A lone phenylalanine, the only aromatic residue in the site, stood out on a largely helical surface of isoleucines, lysines and acidic side chains. The target was a bacterial four-helix bundle protein, and the binder a 64-residue minibinder.

Target sequence: MKRSKSIFDKIGALIPGYRGYAERDSRRNCDKLIRNQISEKLSECVLNINNKIKIEIKNSNFDTLQELEECRQKFNILSDKIKYAPYGESSLFGDSQIKEDELQKIYELDFELYSLLQESEKHLAEATILDILIYIGSIETMINKRNNFIKEYK

Starting binder: SRRRRRRRKLRLLLRLYLDAQKEFDKVLARIFSPEYKGEISDEEVPIIIRAVKAKRPFEEFLKE

The structures and binding effects described here, however plausible, were computed rather than measured. Each round made substitutions in the baseline, the best binder so far.

At the start, the binder's first helix laid Phe24 and Leu28 against that phenylalanine, target Phe62. A binder loop and the second helix covered target residues from Asn50 to Glu69.

## Round 1

Once p.Gly38Tyr, p.Ser41Phe and p.Lys53Thr were made, the predicted interaction was severely undermined. Binder loop residues Gly38 and Ser41 had only grazed target Lys58 and Lys54, respectively, while binder Lys53 had rested on target Gln66. No reliable pose emerged, perhaps because the loop could not accommodate aromatic rings.

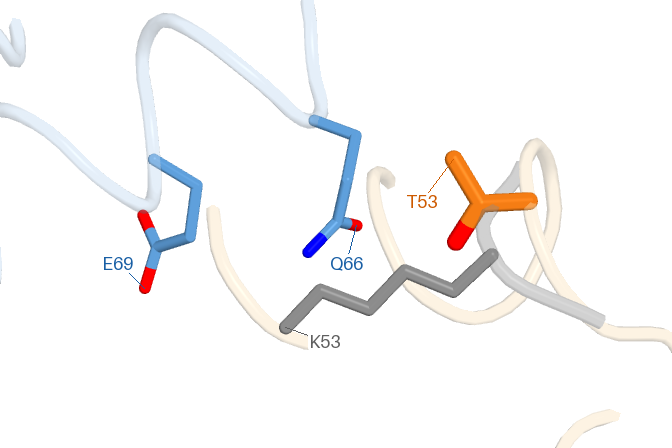
Binder p.Lys53Thr near target Gln66 and Glu69, with the old side chain gray, the new one orange and target residues blue. These views use one predicted model apiece and draw its polar contacts as dashes; the discussion ignores those that don't recur across predictions.

## Round 2

Judged against the baseline, p.Phe24Leu, p.Asp42Gly and p.Ile49Tyr conferred greatly diminished predicted binding. Binder Asp42 had hydrogen-bonded to target Asn50 and formed a salt bridge with target Lys54, which a glycine side chain cannot do. The other substitutions shrank a partner of target Phe62 and enlarged one of target Ile53 and Glu69. Any of these could explain the uncertain placement.

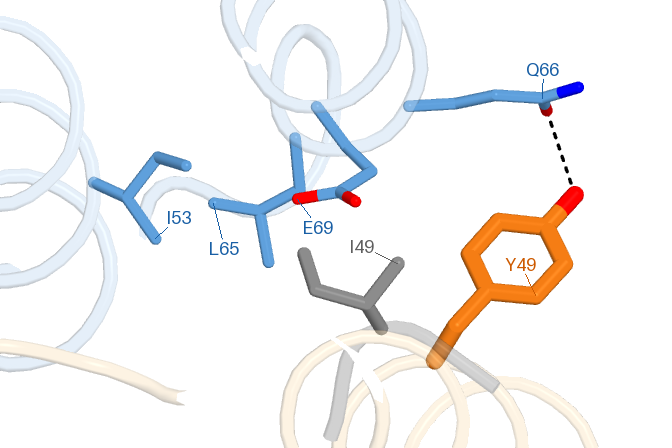
Binder p.Ile49Tyr beside target Ile53, Leu65, Gln66 and Glu69.

## Round 3

What p.Ile31Leu, p.Gly38Tyr and p.Arg56Met did, basically, was reduce predicted binding sharply. Binder positions 31 and 38 had only skimmed target Lys58. Binder Arg56, however, had hydrogen-bonded to target Gln66 and the Asp63 backbone, and paired with target Glu67. Methionine lacks both the charge and the hydrogen-bond donors, which may be why no convincing complex formed.

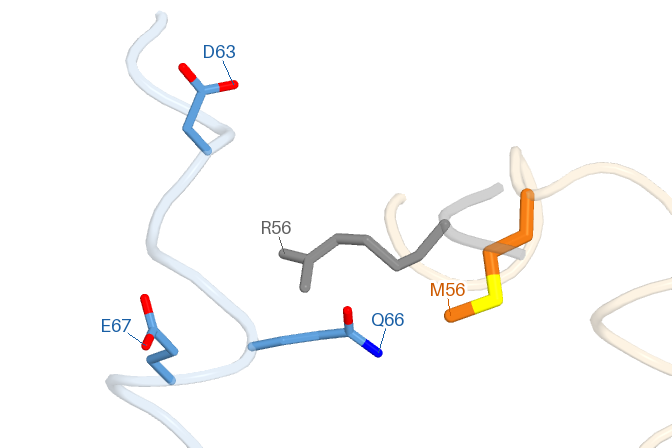
Binder p.Arg56Met near target Asp63, Gln66 and Glu67.

## Round 4

With p.Phe24Leu, p.Ile40His and p.Ile48Phe in place, the modelled interaction was badly weakened, leaving no dependable pose. Binder Ile40 had nestled against target Lys54, Ile57 and Lys58, its backbone hydrogen-bonding to Lys54. Binder Ile48 had also touched target Ile57. A polar histidine and a bulky phenylalanine may have suited this greasy patch poorly.

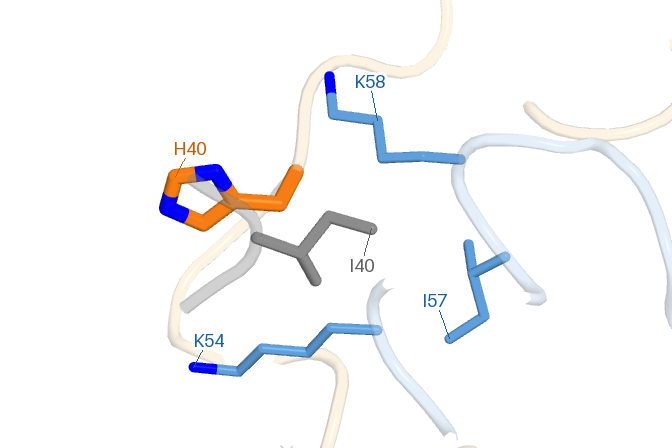
Binder p.Ile40His, overlaid on the baseline pose, with target Lys54, Ile57 and Lys58.

## Round 5

Relative to the baseline, p.Ile48Phe and p.Arg56Tyr gave far poorer predicted binding. The binding mode became unclear, but a ring at binder position 48 might have crowded target Ile57, and tyrosine could not replace arginine's salt bridge to target Glu67.

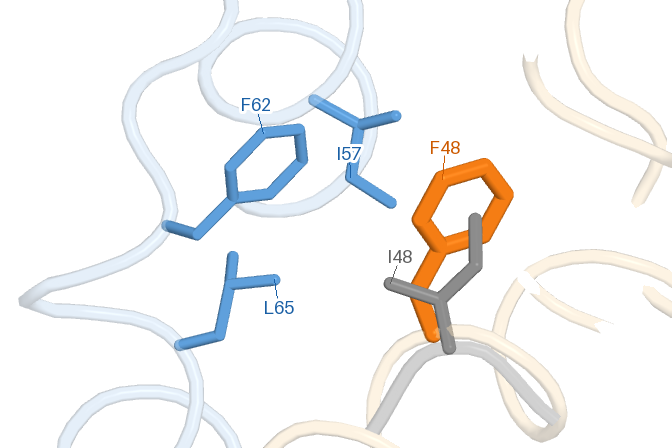
Binder p.Ile48Phe beside target Ile57, Phe62 and Leu65.

## Round 6

The effect of p.Val52Ala and p.Arg56Leu was a steep drop in predicted binding. Binder Val52 had lightly brushed target Phe62 and Leu65, so losing the polar contacts of binder Arg56 seemed the likelier cause, although no trustworthy pose was available to confirm it.

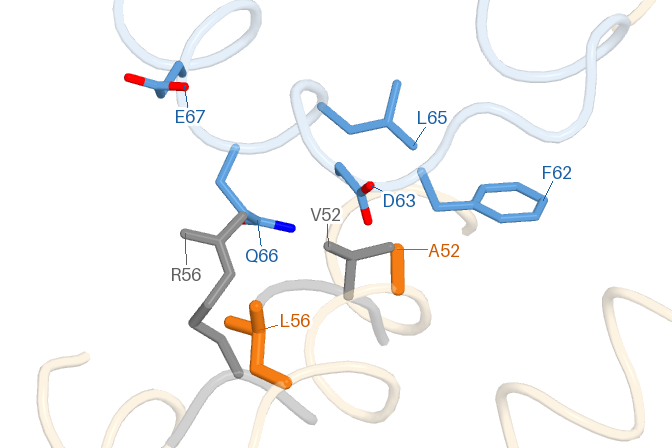
Binder p.Arg56Leu and p.Val52Ala near target Phe62, Asp63, Leu65, Gln66 and Glu67.

## Round 7

Once p.Val45Ala and p.Phe61Ala were introduced, the computed interaction was greatly undermined, with no settled pose. Binder Val45 had leaned on target Lys54, whereas binder Phe61 had made no lasting target contact. Removing that large ring might have loosened the binder's own fold, something the interface contacts could not show.

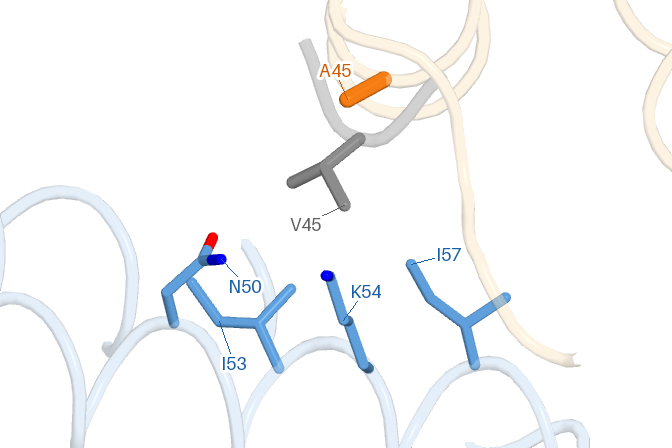
Binder p.Val45Ala, overlaid on the baseline pose, with target Asn50, Ile53, Lys54 and Ile57.

## Round 8

Compared with the baseline, p.Phe24Leu, p.Ile40Val and p.Val45Ala conferred much weaker predicted binding, and the binder could not be placed reliably. Each trimmed a hydrophobic side chain, facing target Phe62 or the stretch from Lys54 to Lys58. Conservative changes, taken together, may have removed too much contact surface.

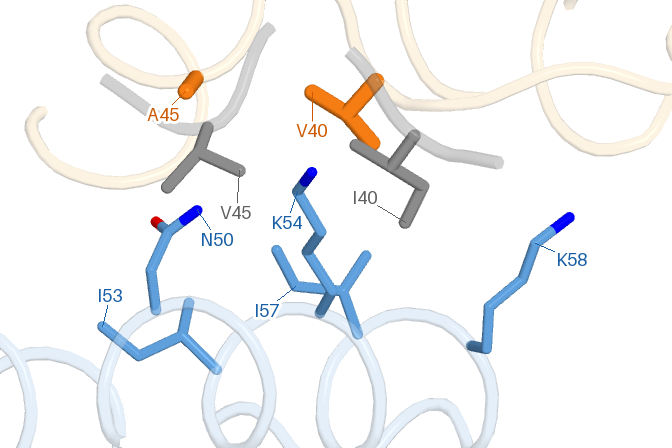
Binder p.Ile40Val and p.Val45Ala, overlaid on the baseline pose, with target Asn50, Ile53, Lys54, Ile57 and Lys58.

## Round 9

What p.Ile40Phe, p.Asp42Val and p.Ile48Met did was cut predicted binding drastically. Valine removed the binder's negative charge opposite target Lys54, while the other substitutions reshaped side chains touching target Ile57. With no credible pose, the effects could not be separated.

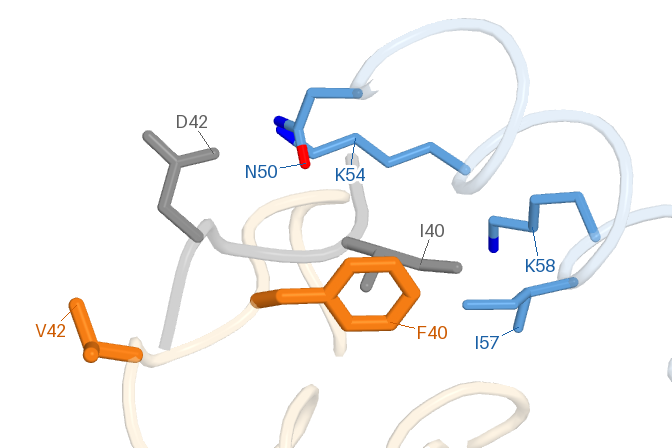
Binder p.Ile40Phe and p.Asp42Val, overlaid on the baseline pose, with target Asn50, Lys54, Ile57 and Lys58.

## Round 10

After p.Ile31Met, p.Phe32His and p.Asp42Asn, the predicted interaction was weakened. Binder Asn42 hydrogen-bonded to target Lys54 but lost the salt bridge and the bond to target Asn50. Binder His32 gave up phenylalanine's contact with target Lys58.

Binder Met31 and Val45 gained contact with target Ile57, apparently too little to compensate. Binder Leu28 also left target Phe62, and binder Ile40 lost its backbone hydrogen bond and its contact with target Lys58.

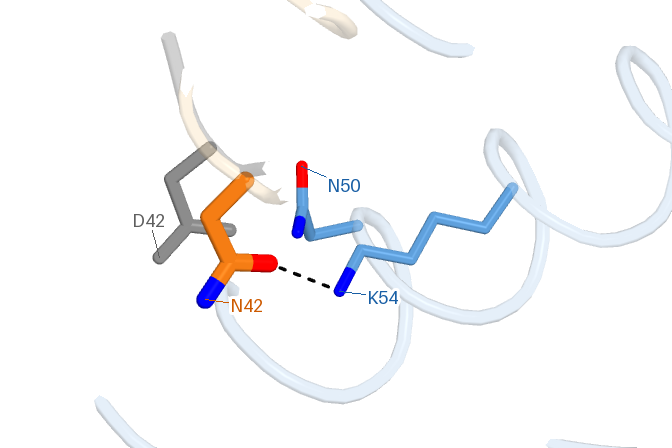
Binder p.Asp42Asn with target Asn50 and Lys54.

## Round 11

Judged against the baseline, p.Phe32Tyr, p.Pro46Arg and p.Ile48Val conferred improved predicted binding. Where binder Phe32 had simply rested on target Lys58, Tyr32 hydrogen-bonded to target Ser60 and the Ile57 backbone, plausibly through its added hydroxyl. The smaller binder Val48 kept contact with target Ile57 and also reached Phe62. Binder Arg46, like the proline before it, made no sustained target contact. No substitution could be credited alone, and all three entered the baseline.

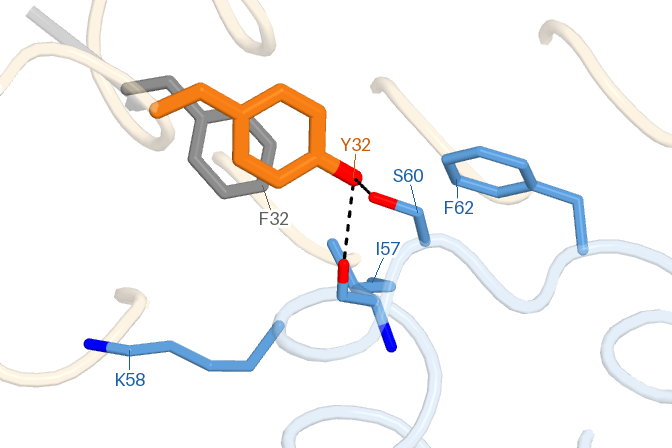
Binder p.Phe32Tyr with target Ile57, Lys58, Ser60 and Phe62.

## Round 12

What p.Arg15Pro, p.Arg30Glu and p.Lys53Ile did was boost predicted binding. Binder positions 15 and 30 had no steady hold on the target before or after. Binder Lys53 had by now only grazed target Gln66 and Glu69, whereas isoleucine settled against Gln66, perhaps because a compact nonpolar group suited the glutamine's carbon stem. Binder Ile49 also regained contact with target Ile53. All three substitutions were carried forward.

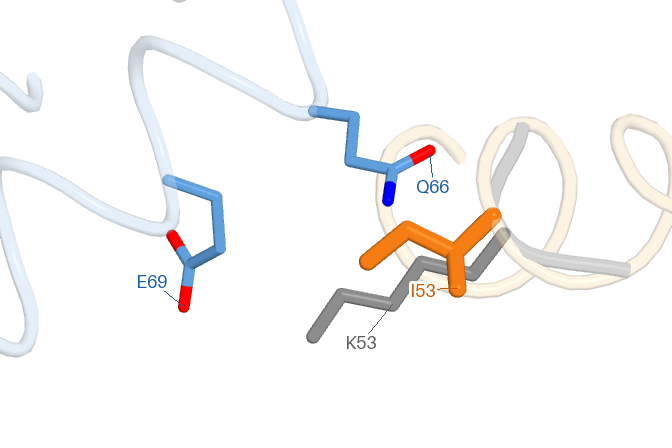
Binder p.Lys53Ile with target Gln66 and Glu69.

## Round 13

Once p.Leu28Tyr, p.Ile40Arg and p.Arg56Gln were made, the modelled interaction was heavily undermined and the pose became indeterminate. Binder Arg40 would have brought positive charge beside target Lys54 and Lys58, and binder Gln56 could not form a salt bridge with target Glu67. Binder Tyr28 may also have crowded target Phe62.

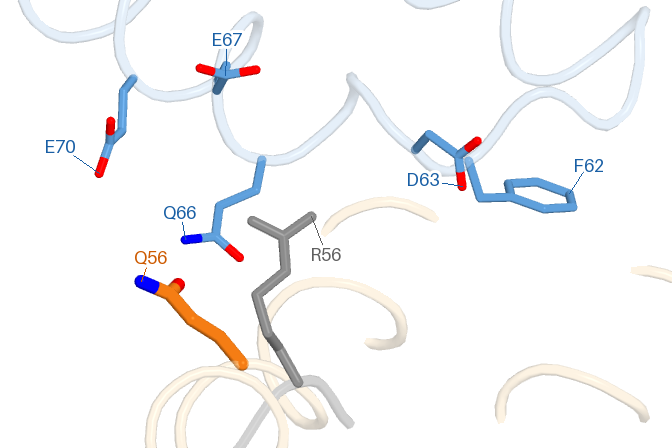
Binder p.Arg56Gln near target Phe62, Asp63, Gln66, Glu67 and Glu70.

## Round 14

Set against the baseline, p.Asp42Phe and p.Ile49Asn gave greatly diminished predicted binding, without a believable pose. Binder Ile49 had lain against target Ile53, Leu65 and Glu69. The pair probably mismatched both sites, putting a polar amide on a mostly hydrophobic patch and a nonpolar ring opposite target Asn50 and Lys54.

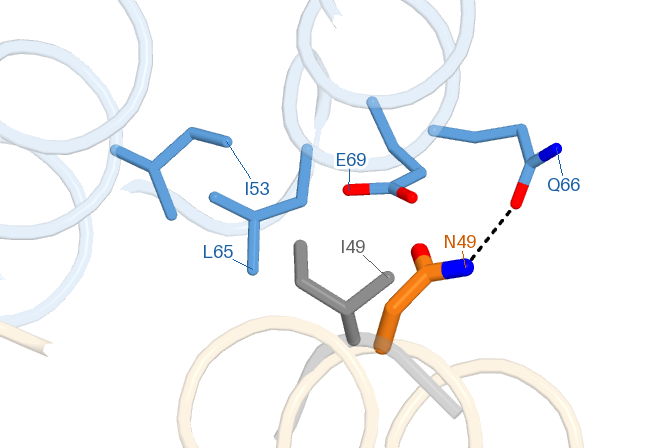
Binder p.Ile49Asn beside target Ile53, Leu65, Gln66 and Glu69.

## Round 15

The result of p.Ser41Gly, p.Asp42Tyr and p.Arg56Tyr was a large fall in predicted binding. Binder Ser41 had made little contact, but the tyrosines removed the charges paired with target Lys54 and Glu67. Losing these anchors at opposite ends of the site may explain why docking became uncertain.

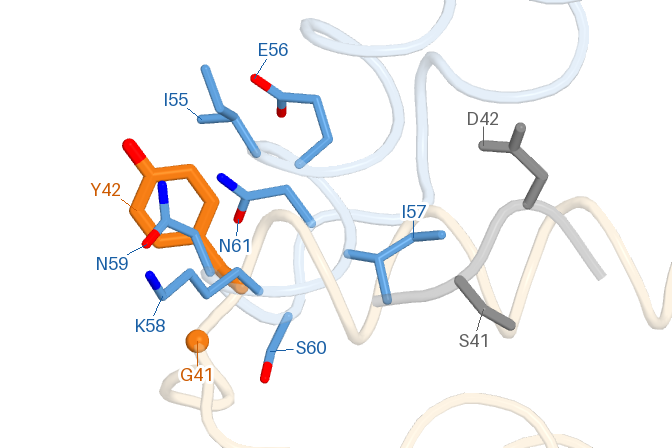
Binder p.Asp42Tyr and p.Ser41Gly, overlaid on the baseline pose, with target residues Ile55 through Asn61.

## Round 16

With p.Val45Ala and p.Ile49Val made, the predicted interaction was strengthened, and both were kept. Binder Ala45 still touched target Lys54, and binder Val49 retained target Ile53 and Glu69 while losing Leu65. Binder Arg46 now hydrogen-bonded to target Asn50, formed a salt bridge with Glu69 and lay against Arg72. Binder Arg56 lost its bond to the target Asp63 backbone.

The smaller side chains may have let the helix settle so that Arg46 could engage. Alanine at binder position 45 was evidently tolerated here, so the losses in rounds 7 and 8 probably depended on the accompanying substitutions or the earlier background.

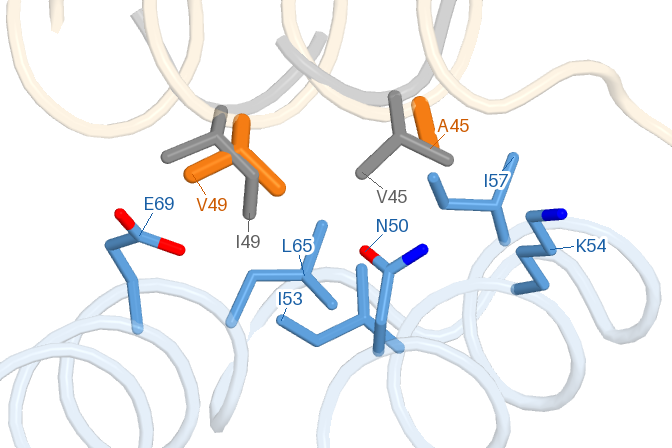
Binder p.Ile49Val and p.Val45Ala with target Asn50, Ile53, Lys54, Ile57, Leu65 and Glu69.

## What the predictions favored

The round 16 design was the best overall, with a confidently modelled interface and far better predicted binding than the start.

Final binder: SRRRRRRRKLRLLLPLYLDAQKEFDKVLAEIYSPEYKGEISDEEARIVVRAVIAKRPFEEFLKE

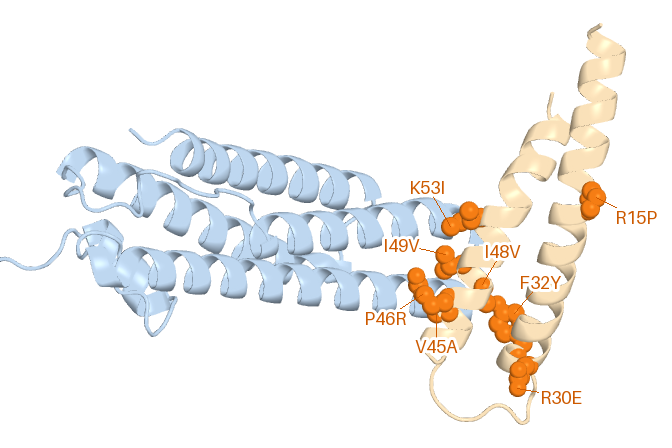
The final complex, with the target pale blue, the binder pale orange and side chains that differ from the start shown as orange spheres.

The predictions favored a hydrophobic center. Binder Phe24, Leu28, Val48 and Val52 surrounded target Phe62, and binder Ile40 covered target Ile57 and the neighboring lysines. Compact nonpolar residues suited binder positions 45, 48, 49 and 53, while Tyr32 supplied hydrogen bonds around target Ser60.

At the edges, they favored complementary charges: binder Asp42 for target Lys54, binder Arg46 for target Glu69, and binder Arg56 for target Glu67. Arg46 was accommodated despite the like charge of nearby target Arg72.

Because substitutions always came in groups, the warnings are inferences. The predictions argued against replacing binder Ile40, Asp42 or Arg56, shrinking Phe24, or putting aromatic rings in the loop or at positions 48 and 49.